Interviewer: The surface in question, on thioredoxin domain-containing protein 17 from Endopterygota, spans a strand, short helices and the C-terminal tail. The binder is a nanobody, numbered sequentially.

Target: MVSNVEIKGFQEFAKYTQNIDPNGPPVFFYFSGEKSADGNSWCPDCVEAEPIVKAYLTELKKSVIFAYVDVGNREYWKDKACPFRTDSRTRLMVIPTIVKWKGVQRLEGEQCTKRELLQMLFEEED

Starting nanobody: EVQLVESGGGLVQAGGSLRLSCVASGITLRNSILAWYRQPPGNERDWVATILGKSSASADSVKGRFTVSRDNAKNTLYLQMNSLEPEDTATYYCWDTNKLIWGQGTLVTVSS

Modelled complex:
Amino acid sequence: MVSNVEIKGFQEFAKYTQNIDPNGPPVFFYFSGEKSADGNSWCPDCVEAEPIVKAYLTELKKSVIFAYVDVGNREYWKDKACPFRTDSRTRLMVIPTIVKWKGVQRLEGEQCTKRELLQMLFEEED
Amino acid sequence: EVQLVESGGGLVQAGGSLRLSCVASGITLRNSILAWYRQPPGNERDWVATILGKSSASADSVKGRFTVSRDNAKNTLYLQMNSLEPEDTATYYCWDTNKLIWGQGTLVTVSS
């Protein structure tokens, strides 16, 4: 019941958000650093969290859209002008971060590895 | 306007216990994730524990020793710290993820 979407870069992210169906399933964005050819992100915390989040999603019994957002390489992300850091809809301070679209809730960093917090984020009604 | 005010810090011996409080005003707790972070001297802030509704979680470094709780009638978040170690010495902050605001912090010093 989880629909997966992959988004690369800020321009695709911004365009995707303009087309989200407000009556559709809730959308959750997972922001993570770019993956190399090995399939591993340069972001160690993202590498740790991703399998935990994905394992949790296999147990989820409601319909959601899980959108994996590749925020780019380390240099791009570390720039203070990075649009993922400055855009009012994201204002990211750290990756990984999971944001419920149009919700007030997000998880960041080590919080993304805690099943109790994942359950709260994905299953709680706003 | 939203304010978070921490209290309850102080000097305590290793092995001791302390309870921190964070009184919130201008927010509705059911709409916010409240968390404790700490900043050891000369280091970055680290996540300690989070509570929302009936769910809570803590960082591995404090698991089993620290417990987060809240009293909705008093609009107050608590951190019960047991079995304190010198490495727990830090300024402890209350954090509201929705409003992206911090409290002023309360200092905890754990002596050996």

Designer: All structures and outcomes here are computed, so real binding may differ. Each mutant alters the baseline, the best nanobody so far.

Interviewer: I'm tempted to drop asparagine 98 to aspartate, in CDR3. Would that mean missing a better binder?

Designer: The starting nanobody has no reliable pose, so Asn98 has no known partners. Drop it; predicted binding declines. The mutant finds no dependable pose either, leaving the cause unclear.

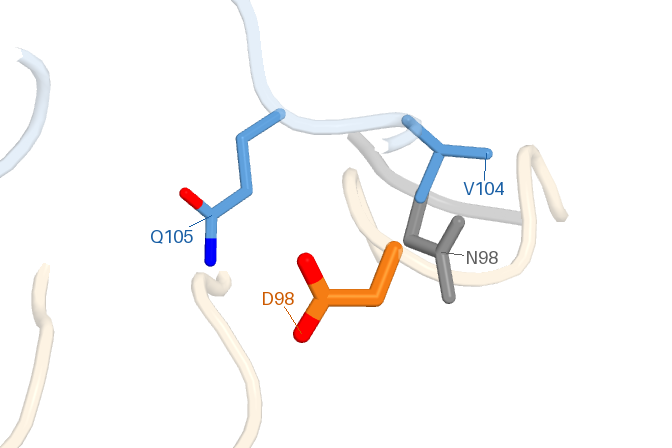
Asparagine 98 to aspartate near target Val104 and Gln105, with the old side chain gray, the new orange and target residues blue. Throughout, dashed lines are the polar contacts of just the one model drawn; the text follows the consensus of the predictions, so the two can differ.

Interviewer: After threonine 97 to glutamine, also in CDR3, does the nanobody bind more or less avidly?

Designer: Thr97 likewise has no assignable contacts. Far more avidly, the prediction says, and this becomes the baseline. A pose emerges, with Gln97 hydrogen-bonding to the target's Gln111 and Arg106 backbone. The longer amide probably reaches partners threonine cannot.

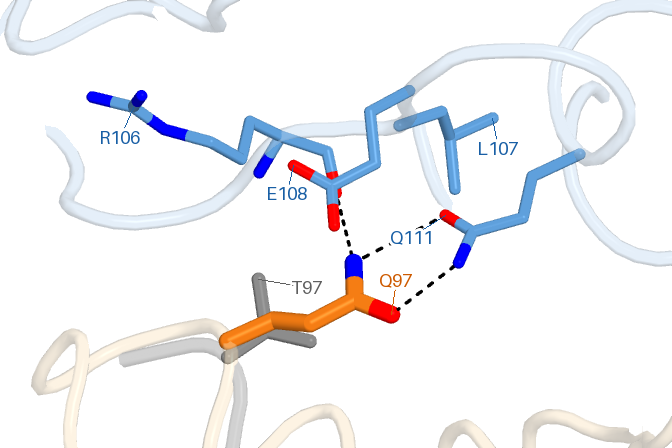
Threonine 97 to glutamine beside target Arg106, Leu107, Glu108 and Gln111.

Interviewer: What happens in CDR2 with leucine 52 to tyrosine, alanine 57 to histidine and serine 58 to tryptophan?

Designer: Leu52 rests on target Met120, Ala57 on Lys114 and Leu117, and Ser58's backbone bonds to Lys114. Predicted binding falls sharply. No convincing pose survives, perhaps because three rings crowd the target's helix.

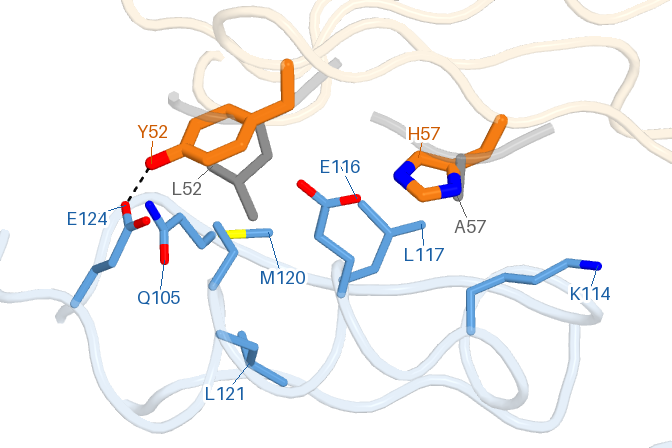
Leucine 52 to tyrosine and alanine 57 to histidine near target Lys114, Leu117 and Met120.

Interviewer: Are leucine 52 to phenylalanine, asparagine 98 to threonine and leucine 100 to arginine predicted to strengthen or weaken binding?

Designer: The originals touch target Met120, Val104, and Arg91 with Arg106, respectively. They're predicted to weaken it greatly. The pose shifts, Phe52 meets target Val104 and Gln105, and Thr98 loses contact. Arg100 pairs with target Glu108, which loses its bond to nanobody Tyr37, so the new salt bridge may displace a useful interaction.

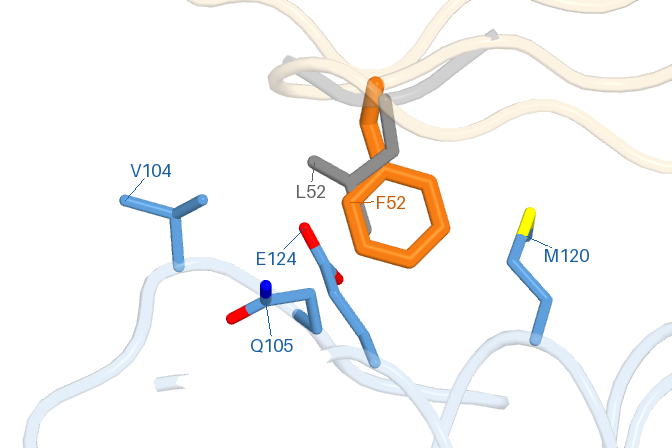
Leucine 52 to phenylalanine near target Val104, Gln105 and Met120, with the old binder laid onto the new pose.

Interviewer: Would skipping isoleucine 33 to leucine, in CDR1, with leucine 100 to valine cost us a better binder?

Designer: Ile33 lies against target Gln105, and Leu100 against Arg91 and Arg106. No, expected binding declines steeply. Leu33 adds target Met120, but Val100 loses contact, possibly being too short. Nanobody Thr50 and Trp95 also lose hydrogen bonds.

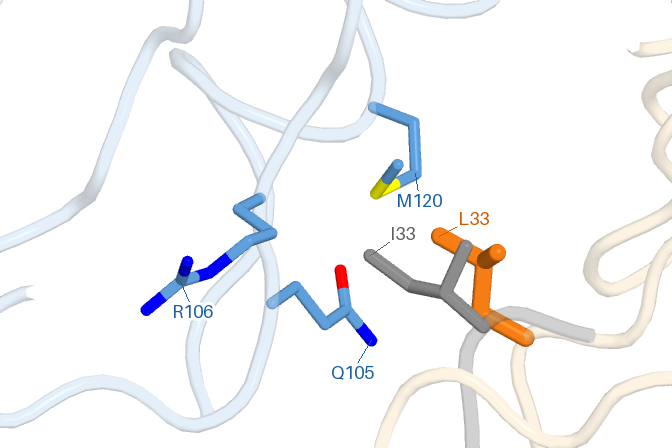
Isoleucine 33 to leucine beside target Gln105, Arg106 and Met120.

Interviewer: After glycine 53 to arginine, serine 55 to glycine and asparagine 98 to threonine, is binding more or less avid?

Designer: Gly53 grazes target Met120, Ser55 leans on it, and Asn98 touches Val104. More avid, by prediction, so all three carry forward. The pose shifts and Arg53 forms a salt bridge with target Glu124, while Gly55 and Thr98 touch little. Positive charge plausibly suits that acidic tail, though no mutation is isolated.

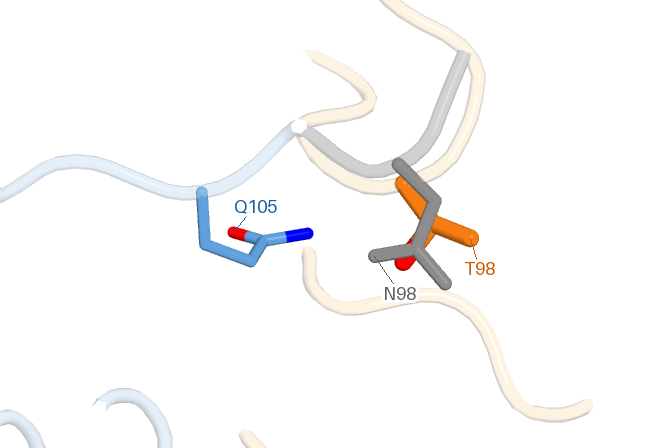
Asparagine 98 to threonine near target Gln105, with the old binder laid onto the new pose.

Interviewer: What happens with leucine 52 to tyrosine, alanine 57 to tryptophan and leucine 100 to isoleucine?

Designer: Leu52 now covers target Glu116, Leu117 and Met120, Ala57 meets Lys114 and Leu117, and Leu100 touches Val104. Modelled binding goes far down, with no trustworthy pose. Crowding at the helix is again a suspect.

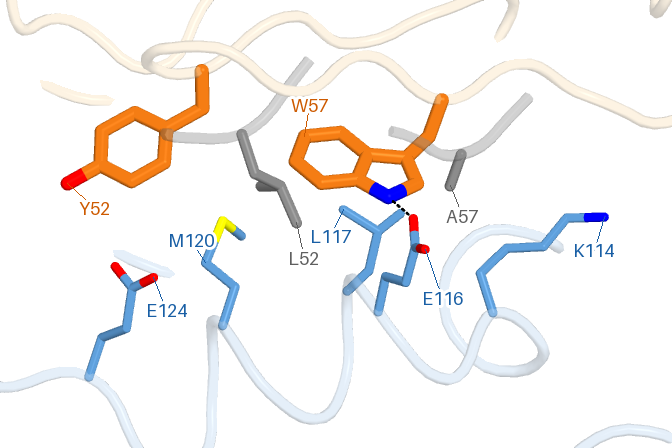
Leucine 52 to tyrosine and alanine 57 to tryptophan near target Lys114, Glu116, Leu117 and Met120.

Interviewer: Is threonine 50 to tyrosine predicted to strengthen or weaken binding?

Designer: Thr50, in CDR2, sits against target Leu117. It's predicted to weaken binding severely. This mutation alone leaves the pose uncertain, suggesting little room for a ring.

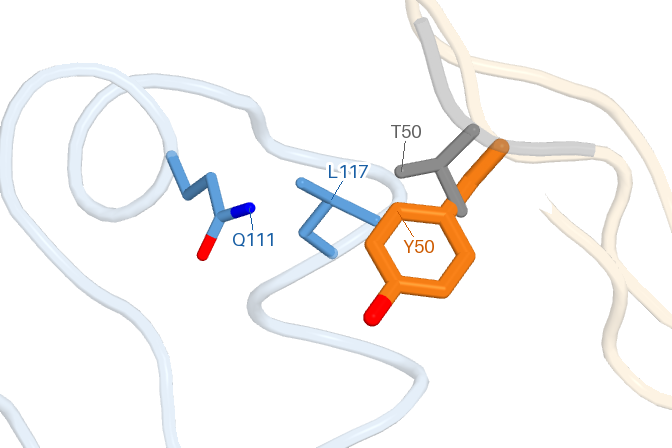
Threonine 50 to tyrosine beside target Gln111 and Leu117.

Interviewer: I'm tempted to drop isoleucine 33 to glutamate. Would I miss anything?

Designer: Ile33 currently touches target Met120. No, predicted binding is about the same, so the baseline stands. Glu33 keeps that contact, and gains in CDR3 may offset losses in CDR2.

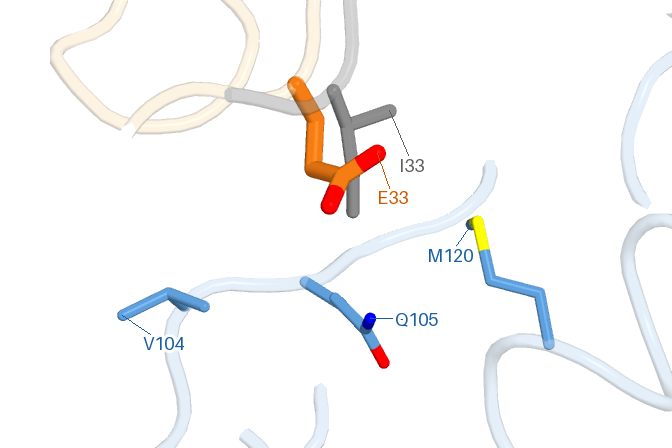
Isoleucine 33 to glutamate near target Val104, Gln105 and Met120, with the old binder laid onto the new pose.

Interviewer: After isoleucine 33 to valine and leucine 100 to proline, does it bind more or less avidly?

Designer: The originals contact target Met120 and Val104, respectively. Less avidly, the prediction suggests. Val33 moves to target Gln105 and Pro100 to Arg91, while nanobody Gln97 swaps bonding partners. Proline may constrain CDR3, but the contacts offer no clear explanation.

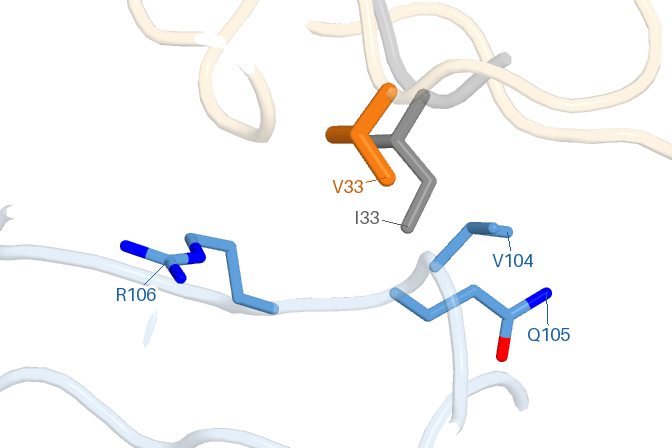
Isoleucine 33 to valine near target Val104, Gln105 and Arg106, with the old binder laid onto the new pose.

Interviewer: What happens with leucine 52 to isoleucine, serine 58 to alanine and leucine 100 to tyrosine?

Designer: Leu52 spans the target's helix, Ser58 bonds to Lys114, and Leu100 touches Val104. Computed binding stays put, as does the baseline. Ile52 retains only target Met120, and Tyr100 brushes Arg106. Ala58 keeps the Lys114 bond, which uses its backbone and needs no hydroxyl.

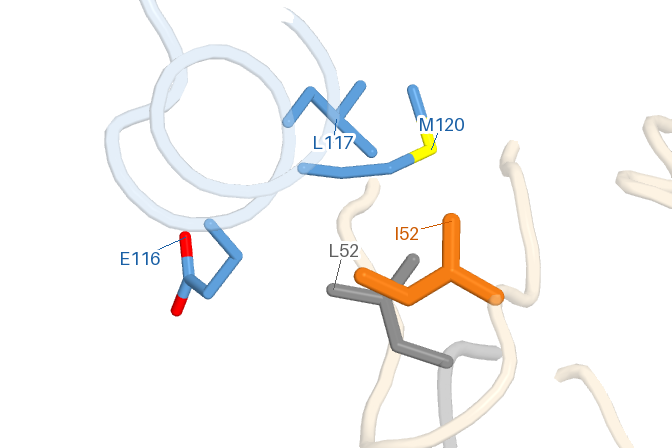
Leucine 52 to isoleucine beside target Glu116, Leu117 and Met120.

Interviewer: Are threonine 50 to tyrosine, leucine 52 to methionine and leucine 100 to valine predicted to strengthen or weaken binding?

Designer: Thr50 and Leu52 share target Leu117, and Leu100 meets Val104. They're predicted to weaken it considerably. Tyr50 touches target Gln111 and Leu117, and Met52 keeps Leu117 and Met120, but Val100 loses contact and nanobody Arg53 loses its salt bridge. Given its result alone, Tyr50 could be cause enough.

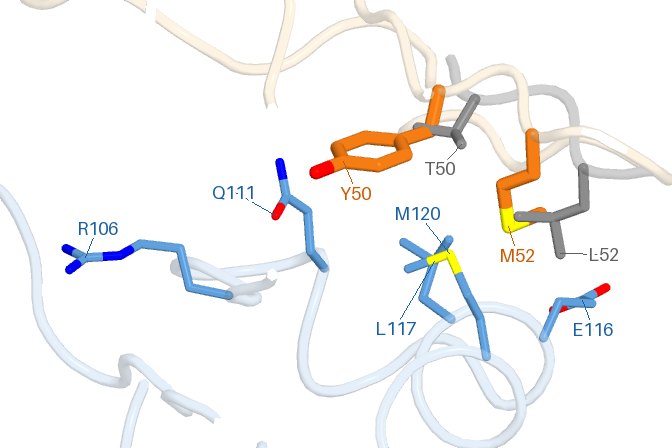
Leucine 52 to methionine and threonine 50 to tyrosine near target Gln111, Leu117 and Met120.

Interviewer: Suppose I drop isoleucine 33 to leucine with arginine 53 to leucine and alanine 57 to threonine. Would I miss a better binder?

Designer: Ile33 touches target Met120, Arg53 pairs with Glu124, and Ala57 meets Lys114 and Leu117. No, predicted binding is much poorer. Leu33 keeps its contact, Thr57 retains only Leu117, and Leu53 has no steady partner. Losing the charge pair probably contributes.

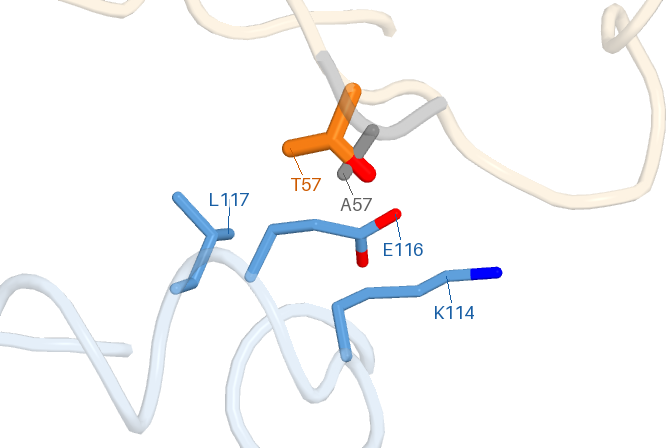
Alanine 57 to threonine beside target Lys114, Glu116 and Leu117.

Interviewer: After leucine 52 to phenylalanine and serine 56 to arginine, is binding more or less avid?

Designer: Leu52 covers target Glu116, Leu117 and Met120, while Ser56 skims Glu116. More avid, as modelled, making this the baseline. In a shifted pose, Phe52 lies against target Gln105 and Met120, Arg56's backbone bonds to Glu116, and nanobody Arg53 engages more of the tail. Phe52 also appears in an earlier losing mutant, so its value may depend on context.

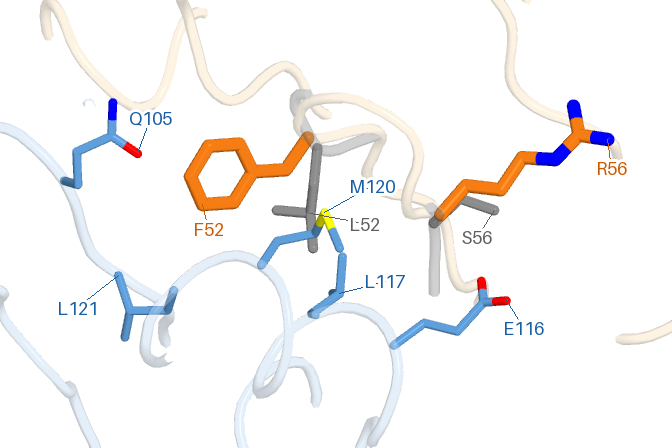
Leucine 52 to phenylalanine and serine 56 to arginine near target Gln105, Glu116 and Met120, with the old binder laid onto the new pose.

Interviewer: What happens with arginine 56 to methionine, alanine 57 to leucine and threonine 98 to leucine?

Designer: Arg56 bonds to target Glu116, Ala57 nestles against Lys114 and Leu117, and Thr98 touches Val104. Predicted binding plunges, and no reliable pose remains. Every enlargement of Ala57 accompanies a large loss, suggesting tight space, though none comes alone.

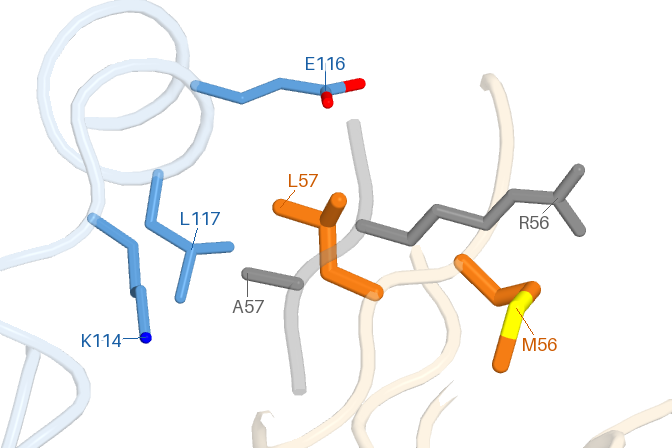
Alanine 57 to leucine and arginine 56 to methionine near target Lys114, Glu116 and Leu117.

Interviewer: Is lysine 99 to arginine predicted to strengthen or weaken binding?

Designer: Lys99, in CDR3, has no lasting target contact. Neither; predicted binding stays about the same, and lysine remains. Arg99 also finds no partner, which probably explains it.

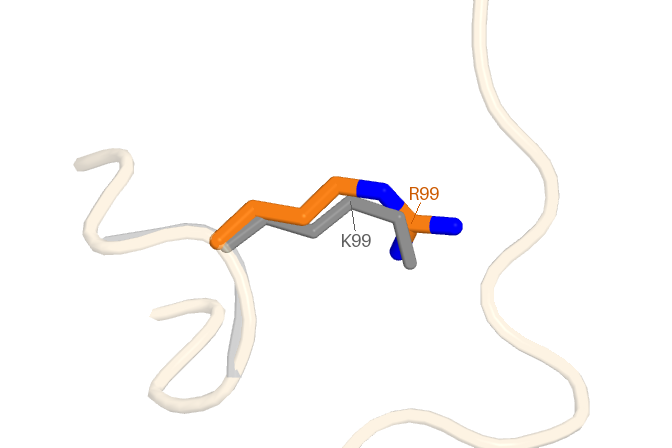
Lysine 99 to arginine, with no target residue close enough to draw.

Interviewer: Which design comes out best?

Designer: The one carrying Phe52, Arg53, Gly55, Arg56, Gln97 and Thr98, with a confident modelled interface and far better predicted binding than the start.

Final nanobody: EVQLVESGGGLVQAGGSLRLSCVASGITLRNSILAWYRQPPGNERDWVATIFRKGRASADSVKGRFTVSRDNAKNTLYLQMNSLEPEDTATYYCWDQTKLIWGQGTLVTVSS

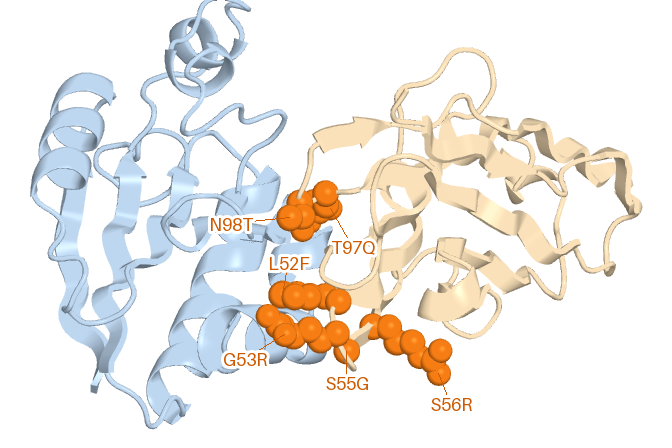
The final complex, target pale blue and binder pale orange, with side chains that differ from the start as orange spheres.

Interviewer: So what does this target want?

Designer: The predictions favor hydrogen-bonding partners around its Arg106, Glu108 and Gln111, supplied by nanobody Gln97, the clearest single gain, alongside Tyr37, Thr50 and Trp95. Nanobody Trp47 and Asp60 add framework contacts near target Lys114. Target Met120 suits a hydrophobic residue at binder position 52, and the acidic tail suits Arg53, which ends up paired with target Asp126.

Against target Lys114 and Leu117, the predictions favor small side chains at binder positions 50, 57 and 58, with backbone bonds from 56 and 58. Avoid tyrosine at 50 above all. Mutants that enlarge 57, put tyrosine at 52, shorten 100 or remove Arg53 also fare poorly, although other mutations may share the blame.